Researcher: The target is PaaD, a phenylacetic acid degradation protein from Bacillaceae, or possibly one domain of it: MNKAIFDFMSNDPFARSLGMSITSVEEGFAKLSMTVDDSMVNFHGAMHGGVIFALADSAFALASNSYGSVAVGINVSMNFIKAAMPGDKLIAEASEVSKNFKLGIYQMKVKNESGDLIATAEGMVYRKKDKFGELV

The starting binder is a nanobody: EVKLVESGGGLVQPGGSLRLSCAASGSDSNFFLMGWYRQTPGKQRDLVADIIIYGDTDYGDSVKGRFTISRDNTKNTVYLQMNSLKPEDTAVYYCYGNNIGQPPYWGQGTQVTVSS

How does it sit?

Modeller: All structures and outcomes here are computed predictions, without experimental testing. Numbering is sequential along each chain. The nanobody covers several target strands and adjoining loops. In CDR1, Phe32 meets target Ile74, and Leu33 rests against target Lys102, Leu103 and Tyr126. In CDR2, Asp50 and Asp58 form salt bridges with target Lys102, and Asp56 with target Lys128. Ile100 in CDR3 touches target Met124, and framework Tyr37 meets target Phe101.

Researcher: What happens with Ile52Arg and Asn98Asp?

Modeller: The pair is predicted to impair binding severely. Binder Ile52 lies against target Tyr126, while Asn98 in CDR3 only grazes target Asn100 and Leu103. The variant cannot be placed reliably. Arginine may suit this lysine-rich surface poorly, but neither substitution is isolated.

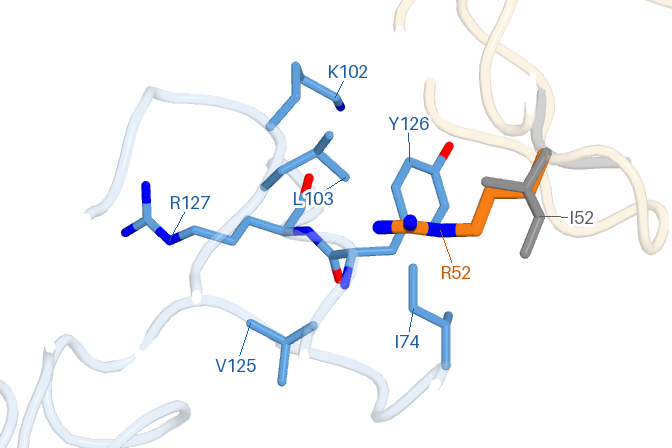
Ile52Arg overlaid on the earlier pose near target Lys102 and Tyr126, with the old side chain gray, the new orange and target residues blue. Here and below, any dashes link polar atoms that lie close in one sampled model; the text follows the consensus of the predictions, so the two can differ.

Researcher: And Thr57Val, in CDR2?

Modeller: It is predicted to be tolerated, without gain. Both residues hydrogen-bond to target Lys128 through the backbone, so the side chain probably matters little. The starting sequence remains the working design.

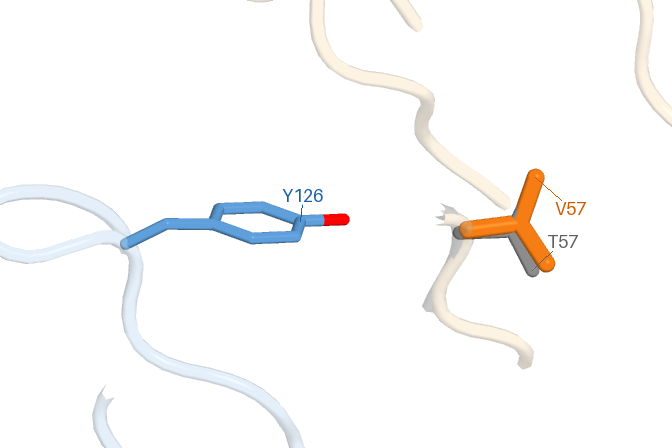
Thr57Val beside target Tyr126.

Researcher: What about Asp56Lys?

Modeller: This is expected to hurt. The aspartate touches target Tyr126 and pairs with Lys128, whereas the variant has no dependable pose. Reversing the charge plausibly turns attraction into repulsion.

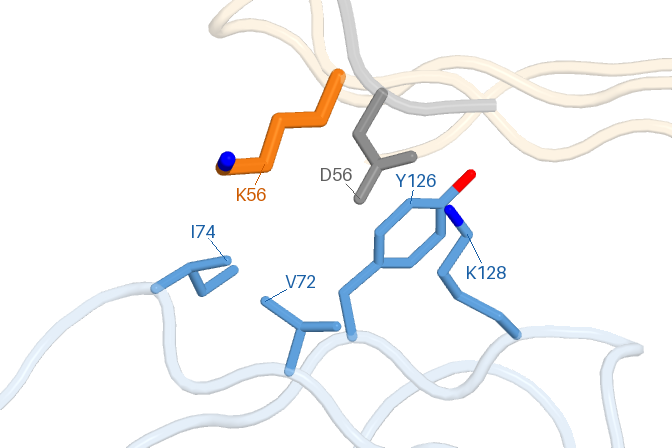
Asp56Lys near target Tyr126 and Lys128.

Researcher: How do Leu33Val and Ile52Thr fare?

Modeller: They are predicted to improve binding, and both enter the working design. The smaller side chains keep their predecessors' contacts. Binder Phe32, Tyr54 and Asp58 gain packing against target Leu103, Ile74 and Tyr126 respectively, although binder Asp56 loses its salt bridge and Ile100 leaves target Met124. Less bulk may let the neighbours settle closer.

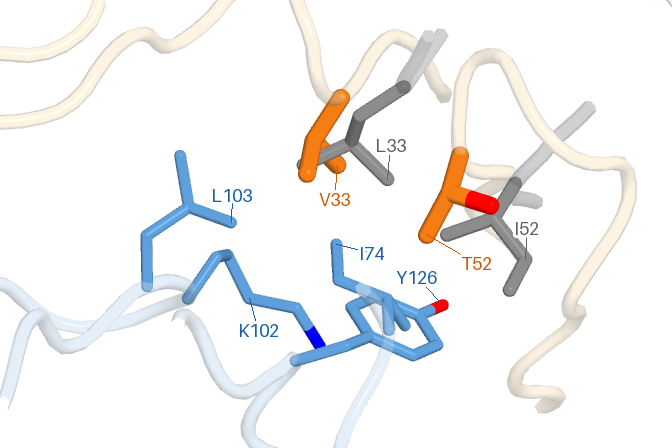
Leu33Val and Ile52Thr with target Ile74, Lys102, Leu103 and Tyr126.

Researcher: What does Val33Leu do on its own?

Modeller: The reversal is predicted to be very damaging. Valine nestles against target Lys102, Leu103 and Tyr126; with leucine, no convincing pose emerges. Alongside binder Thr52, then, valine matters, perhaps because it is shorter.

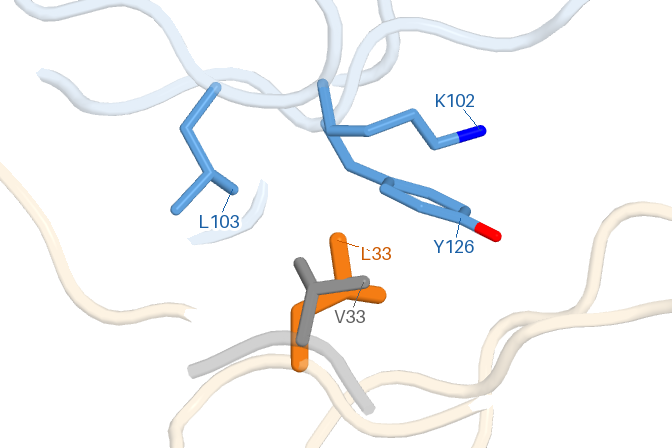
Val33Leu near target Lys102, Leu103 and Tyr126.

Researcher: And its neighbour, Phe32Lys?

Modeller: That is expected to help, and it is kept. In the working design, phenylalanine touches target Leu103 and Met124, and lysine does too, presumably through its hydrocarbon stem. Binder Asn98 trades a hydrogen bond with target Asn100 for one with the Lys102 backbone. These contacts do not clearly explain the gain.

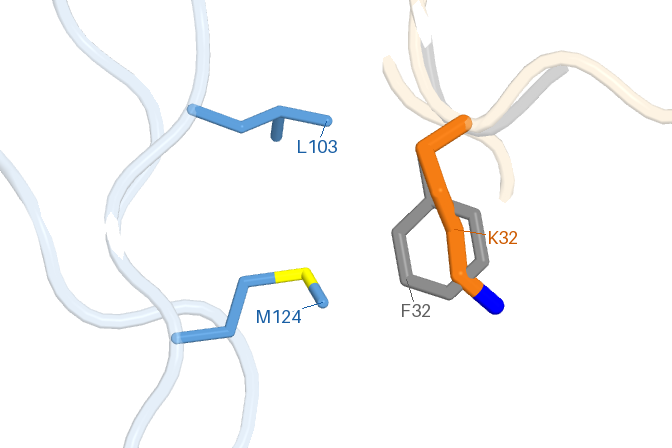
Phe32Lys beside target Leu103 and Met124.

Researcher: What about Asp50His with Thr57Asp?

Modeller: Together they are expected to hurt badly. Binder Asp50 pairs with target Lys102 and hydrogen-bonds to Tyr126, while binder Thr57 makes a backbone bond to target Lys128. The variant's placement is uncertain. Losing the salt bridge is a plausible cause, though this trial cannot separate the substitutions.

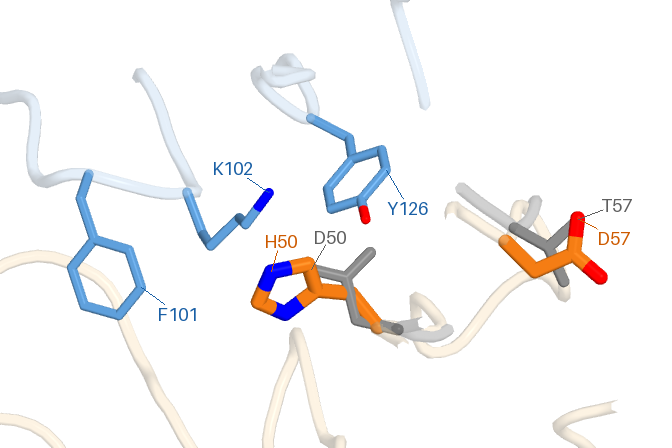
Asp50His and Thr57Asp near target Phe101, Lys102 and Tyr126.

Researcher: How does Ile100Pro do?

Modeller: Proline is predicted to be advantageous and joins the working design. It keeps isoleucine's contacts with target Leu103 and Ile105 and adds Met124, while binder Asn98 loses touch with target Phe101. The compact ring may fit this hydrophobic patch better or steady CDR3.

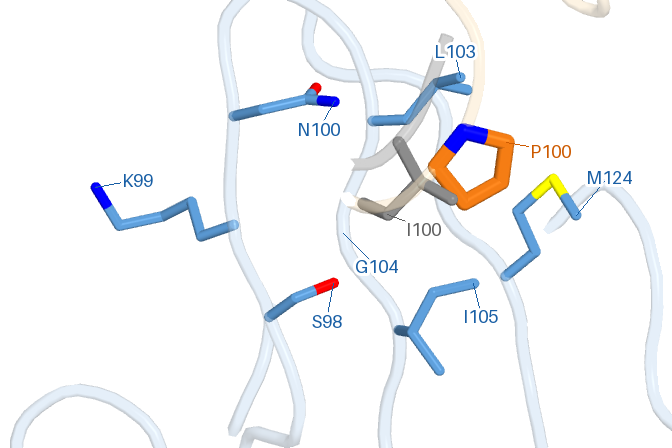
Ile100Pro with target Leu103, Ile105 and Met124.

Researcher: And Asp56Met with Thr57Val?

Modeller: This pair is predicted to improve binding, and both carry forward. Where aspartate touches only target Tyr126, methionine also reaches Val72 and Ile74, hydrophobic partners suited to its flexible chain. Binder Val57 loses the backbone bond to target Lys128, and binder Asp58 its salt bridge to target Lys102. Since Thr57Val alone makes little difference in the starting design, methionine probably supplies the gain.

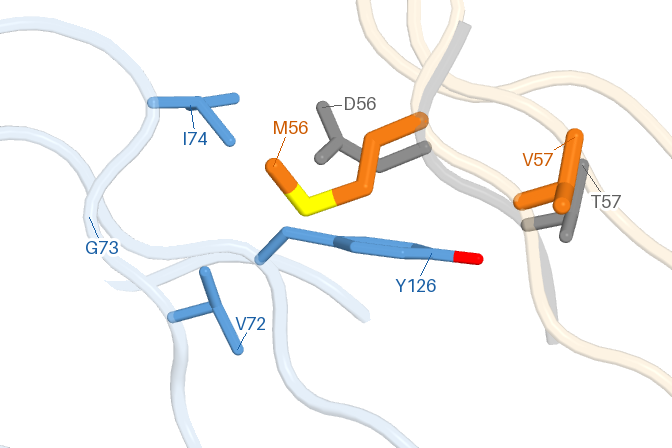
Asp56Met and Thr57Val near target Val72, Ile74 and Tyr126.

Researcher: What does Asp50Asn do?

Modeller: It is predicted to impair binding sharply. Asparagine still touches and hydrogen-bonds to target Tyr126, but loses the backbone bond there and the salt bridge to Lys102. Binder Asp58 also loses backbone-mediated bonds to target Tyr126 and Lys129, while gaining a different bond to Tyr126. With size almost unchanged, the negative charge appears to be what matters.

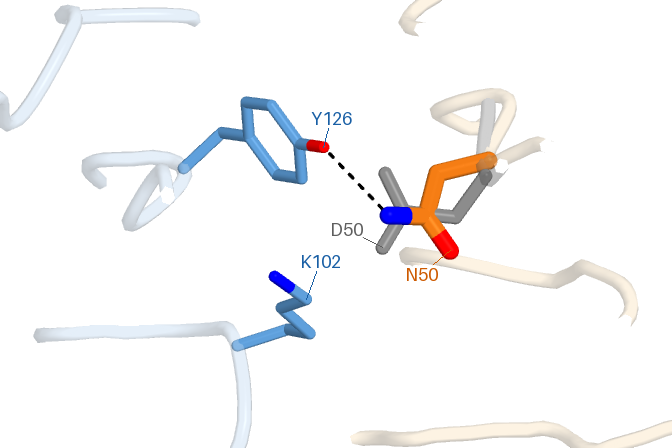
Asp50Asn with target Lys102 and Tyr126.

Researcher: And Pro104Val, in CDR3?

Modeller: Predicted binding is essentially unchanged, so proline stays. Either small nonpolar side chain leans against target Phe101.

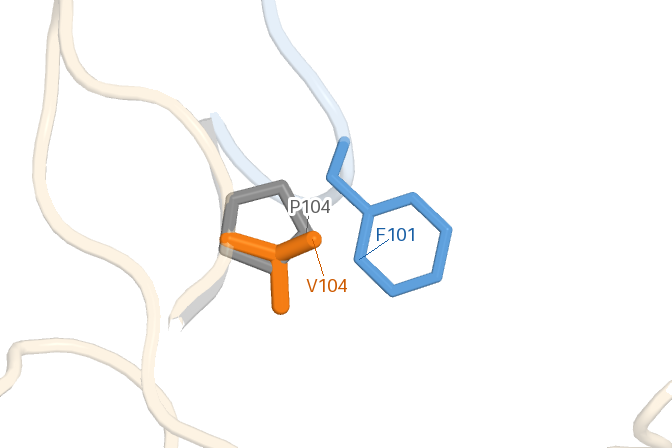
Pro104Val beside target Phe101.

Researcher: What about Lys32Pro with Pro100Tyr?

Modeller: The combination is predicted to be highly damaging. Binder Pro32 still meets target Leu103 and Met124, while Tyr100 keeps target Ile105 and Met124 but loses Leu103. Binder Thr52 leaves target Ile74, though polar contacts appear elsewhere. Proline might strain CDR1, or tyrosine crowd the patch; the contacts do not settle it.

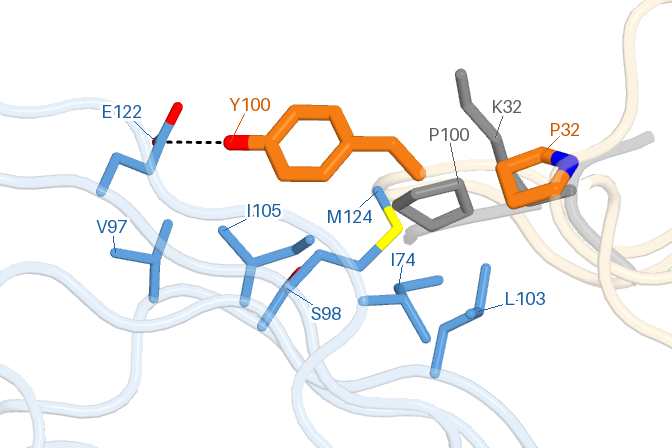
Pro100Tyr and Lys32Pro near target Leu103, Ile105 and Met124.

Researcher: How about Ile51Trp and Thr52Phe, in CDR2?

Modeller: These are expected to hurt greatly. Binder Ile51 only brushes target Tyr126, and tryptophan finds no consistent partner. Phenylalanine keeps threonine's contacts with target Ile74 and Tyr126. Despite gains elsewhere, binder Asp50 loses its backbone bond to target Tyr126, and binder Leu47 and Tyr54 lose their packing. The added bulk may displace the loop.

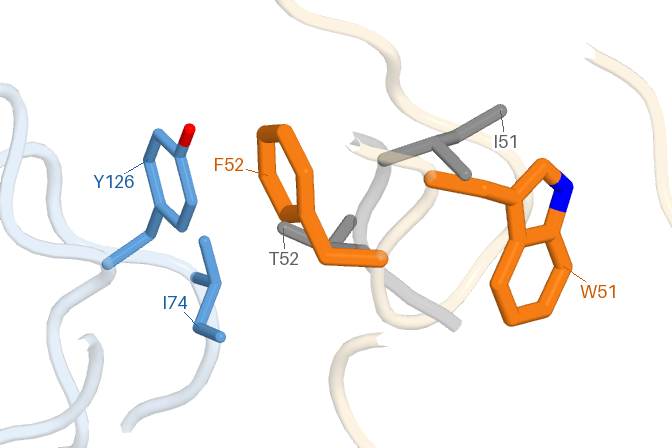
Thr52Phe and Ile51Trp with target Ile74 and Tyr126.

Researcher: And Tyr54His with Tyr96Phe?

Modeller: They are predicted to be tolerated, but are not kept. Histidine gives up the contact with target Ile74, as does binder Thr52. In CDR3, Phe96 meets target Phe101 and Lys102 just as tyrosine does, suggesting the hydroxyl is dispensable.

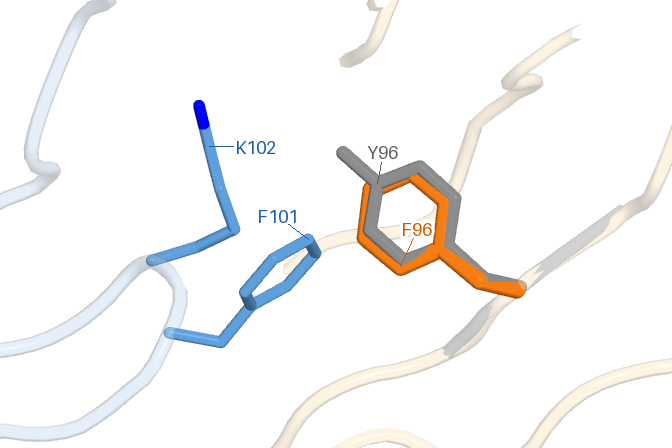
Tyr96Phe beside target Phe101 and Lys102.

Researcher: What follows from Lys32Leu and Asp50Met?

Modeller: Binding is predicted to be heavily impaired, and the variant lacks a trustworthy pose. Leucine could in principle replace lysine against target Leu103 and Met124, but methionine cannot reproduce aspartate's salt bridge to target Lys102. Given Asp50Asn, that loss is the likelier cause.

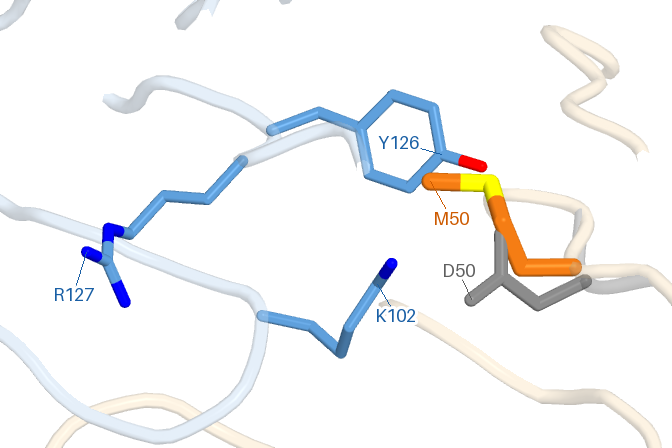
Asp50Met overlaid on the earlier pose near target Lys102 and Tyr126.

Researcher: What about Val33Leu with Asn98Glu?

Modeller: This is predicted to be damaging. Leucine keeps valine's partners. Asparagine bonds to the backbone of target Lys102, whereas glutamate bonds to target Asn100 and the backbone from Phe101 to Leu103. Yet binder Lys32, Asp58 and Tyr96 lose some packing. The earlier reversal makes leucine suspect, leaving glutamate's own effect unknown.

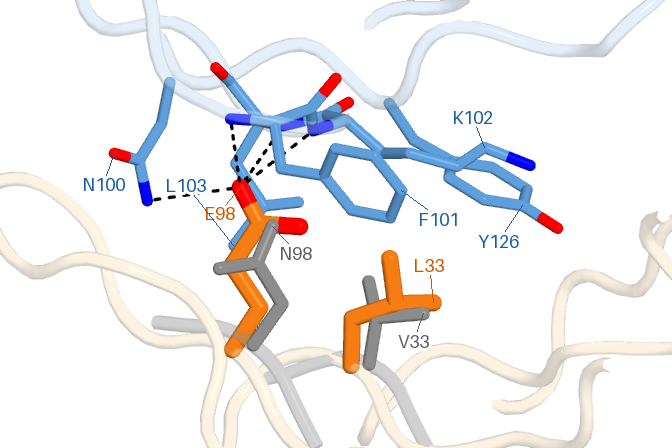
Asn98Glu and Val33Leu with target Asn100, Phe101, Lys102, Leu103 and Tyr126.

Researcher: And Asn99Thr, in CDR3?

Modeller: It is expected neither to help nor to hurt, and asparagine stays. The backbone hydrogen bond to target Asn100 persists with either side chain.

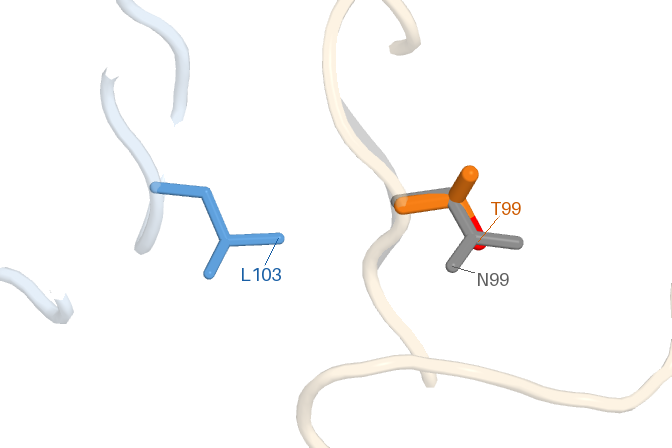
Asn99Thr near target Leu103.

Researcher: Which design comes out best overall?

Modeller: The working design carrying Phe32Lys, Leu33Val, Ile52Thr, Asp56Met, Thr57Val and Ile100Pro. It is predicted to bind far better than the start, with a confidently modelled interface. Its sequence is: EVKLVESGGGLVQPGGSLRLSCAASGSDSNFKVMGWYRQTPGKQRDLVADITIYGMVDYGDSVKGRFTISRDNTKNTVYLQMNSLKPEDTAVYYCYGNNPGQPPYWGQGTQVTVSS

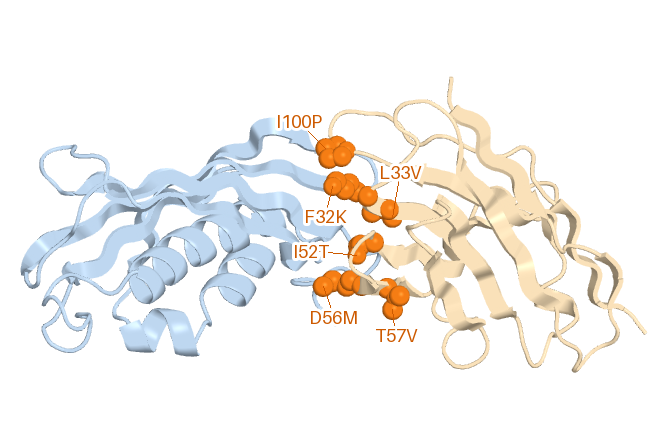
The final complex, with the target pale blue, the binder pale orange and side chains that differ from the start as orange spheres.

Researcher: What does this target want from a binder?

Modeller: The predictions favor a charged anchor surrounded by well-fitted packing. Binder Asp50 engages target Lys102 and Tyr126, and every variant replacing it fares far worse. Nearby, they favor compact side chains such as binder Val33 and Thr52, and probably a flexible hydrophobic one at 56 to reach target Val72 and Ile74. Binder Lys32 and Pro100 suit the patch around target Leu103 and Met124. Binder Tyr37, Tyr96, Pro104 and Trp106 surround target Phe101, while positions 57, 96, 99 and 104 tolerate the modest substitutions tried.

They argue against removing the charge at binder position 50, lysine at 56, and leucine at 33 alongside Thr52. Large aromatics at 51, 52 and 100 and arginine at 52 also look unfavorable, though only paired substitutions support that. Extra hydrogen bonds alone do not ensure better predicted binding.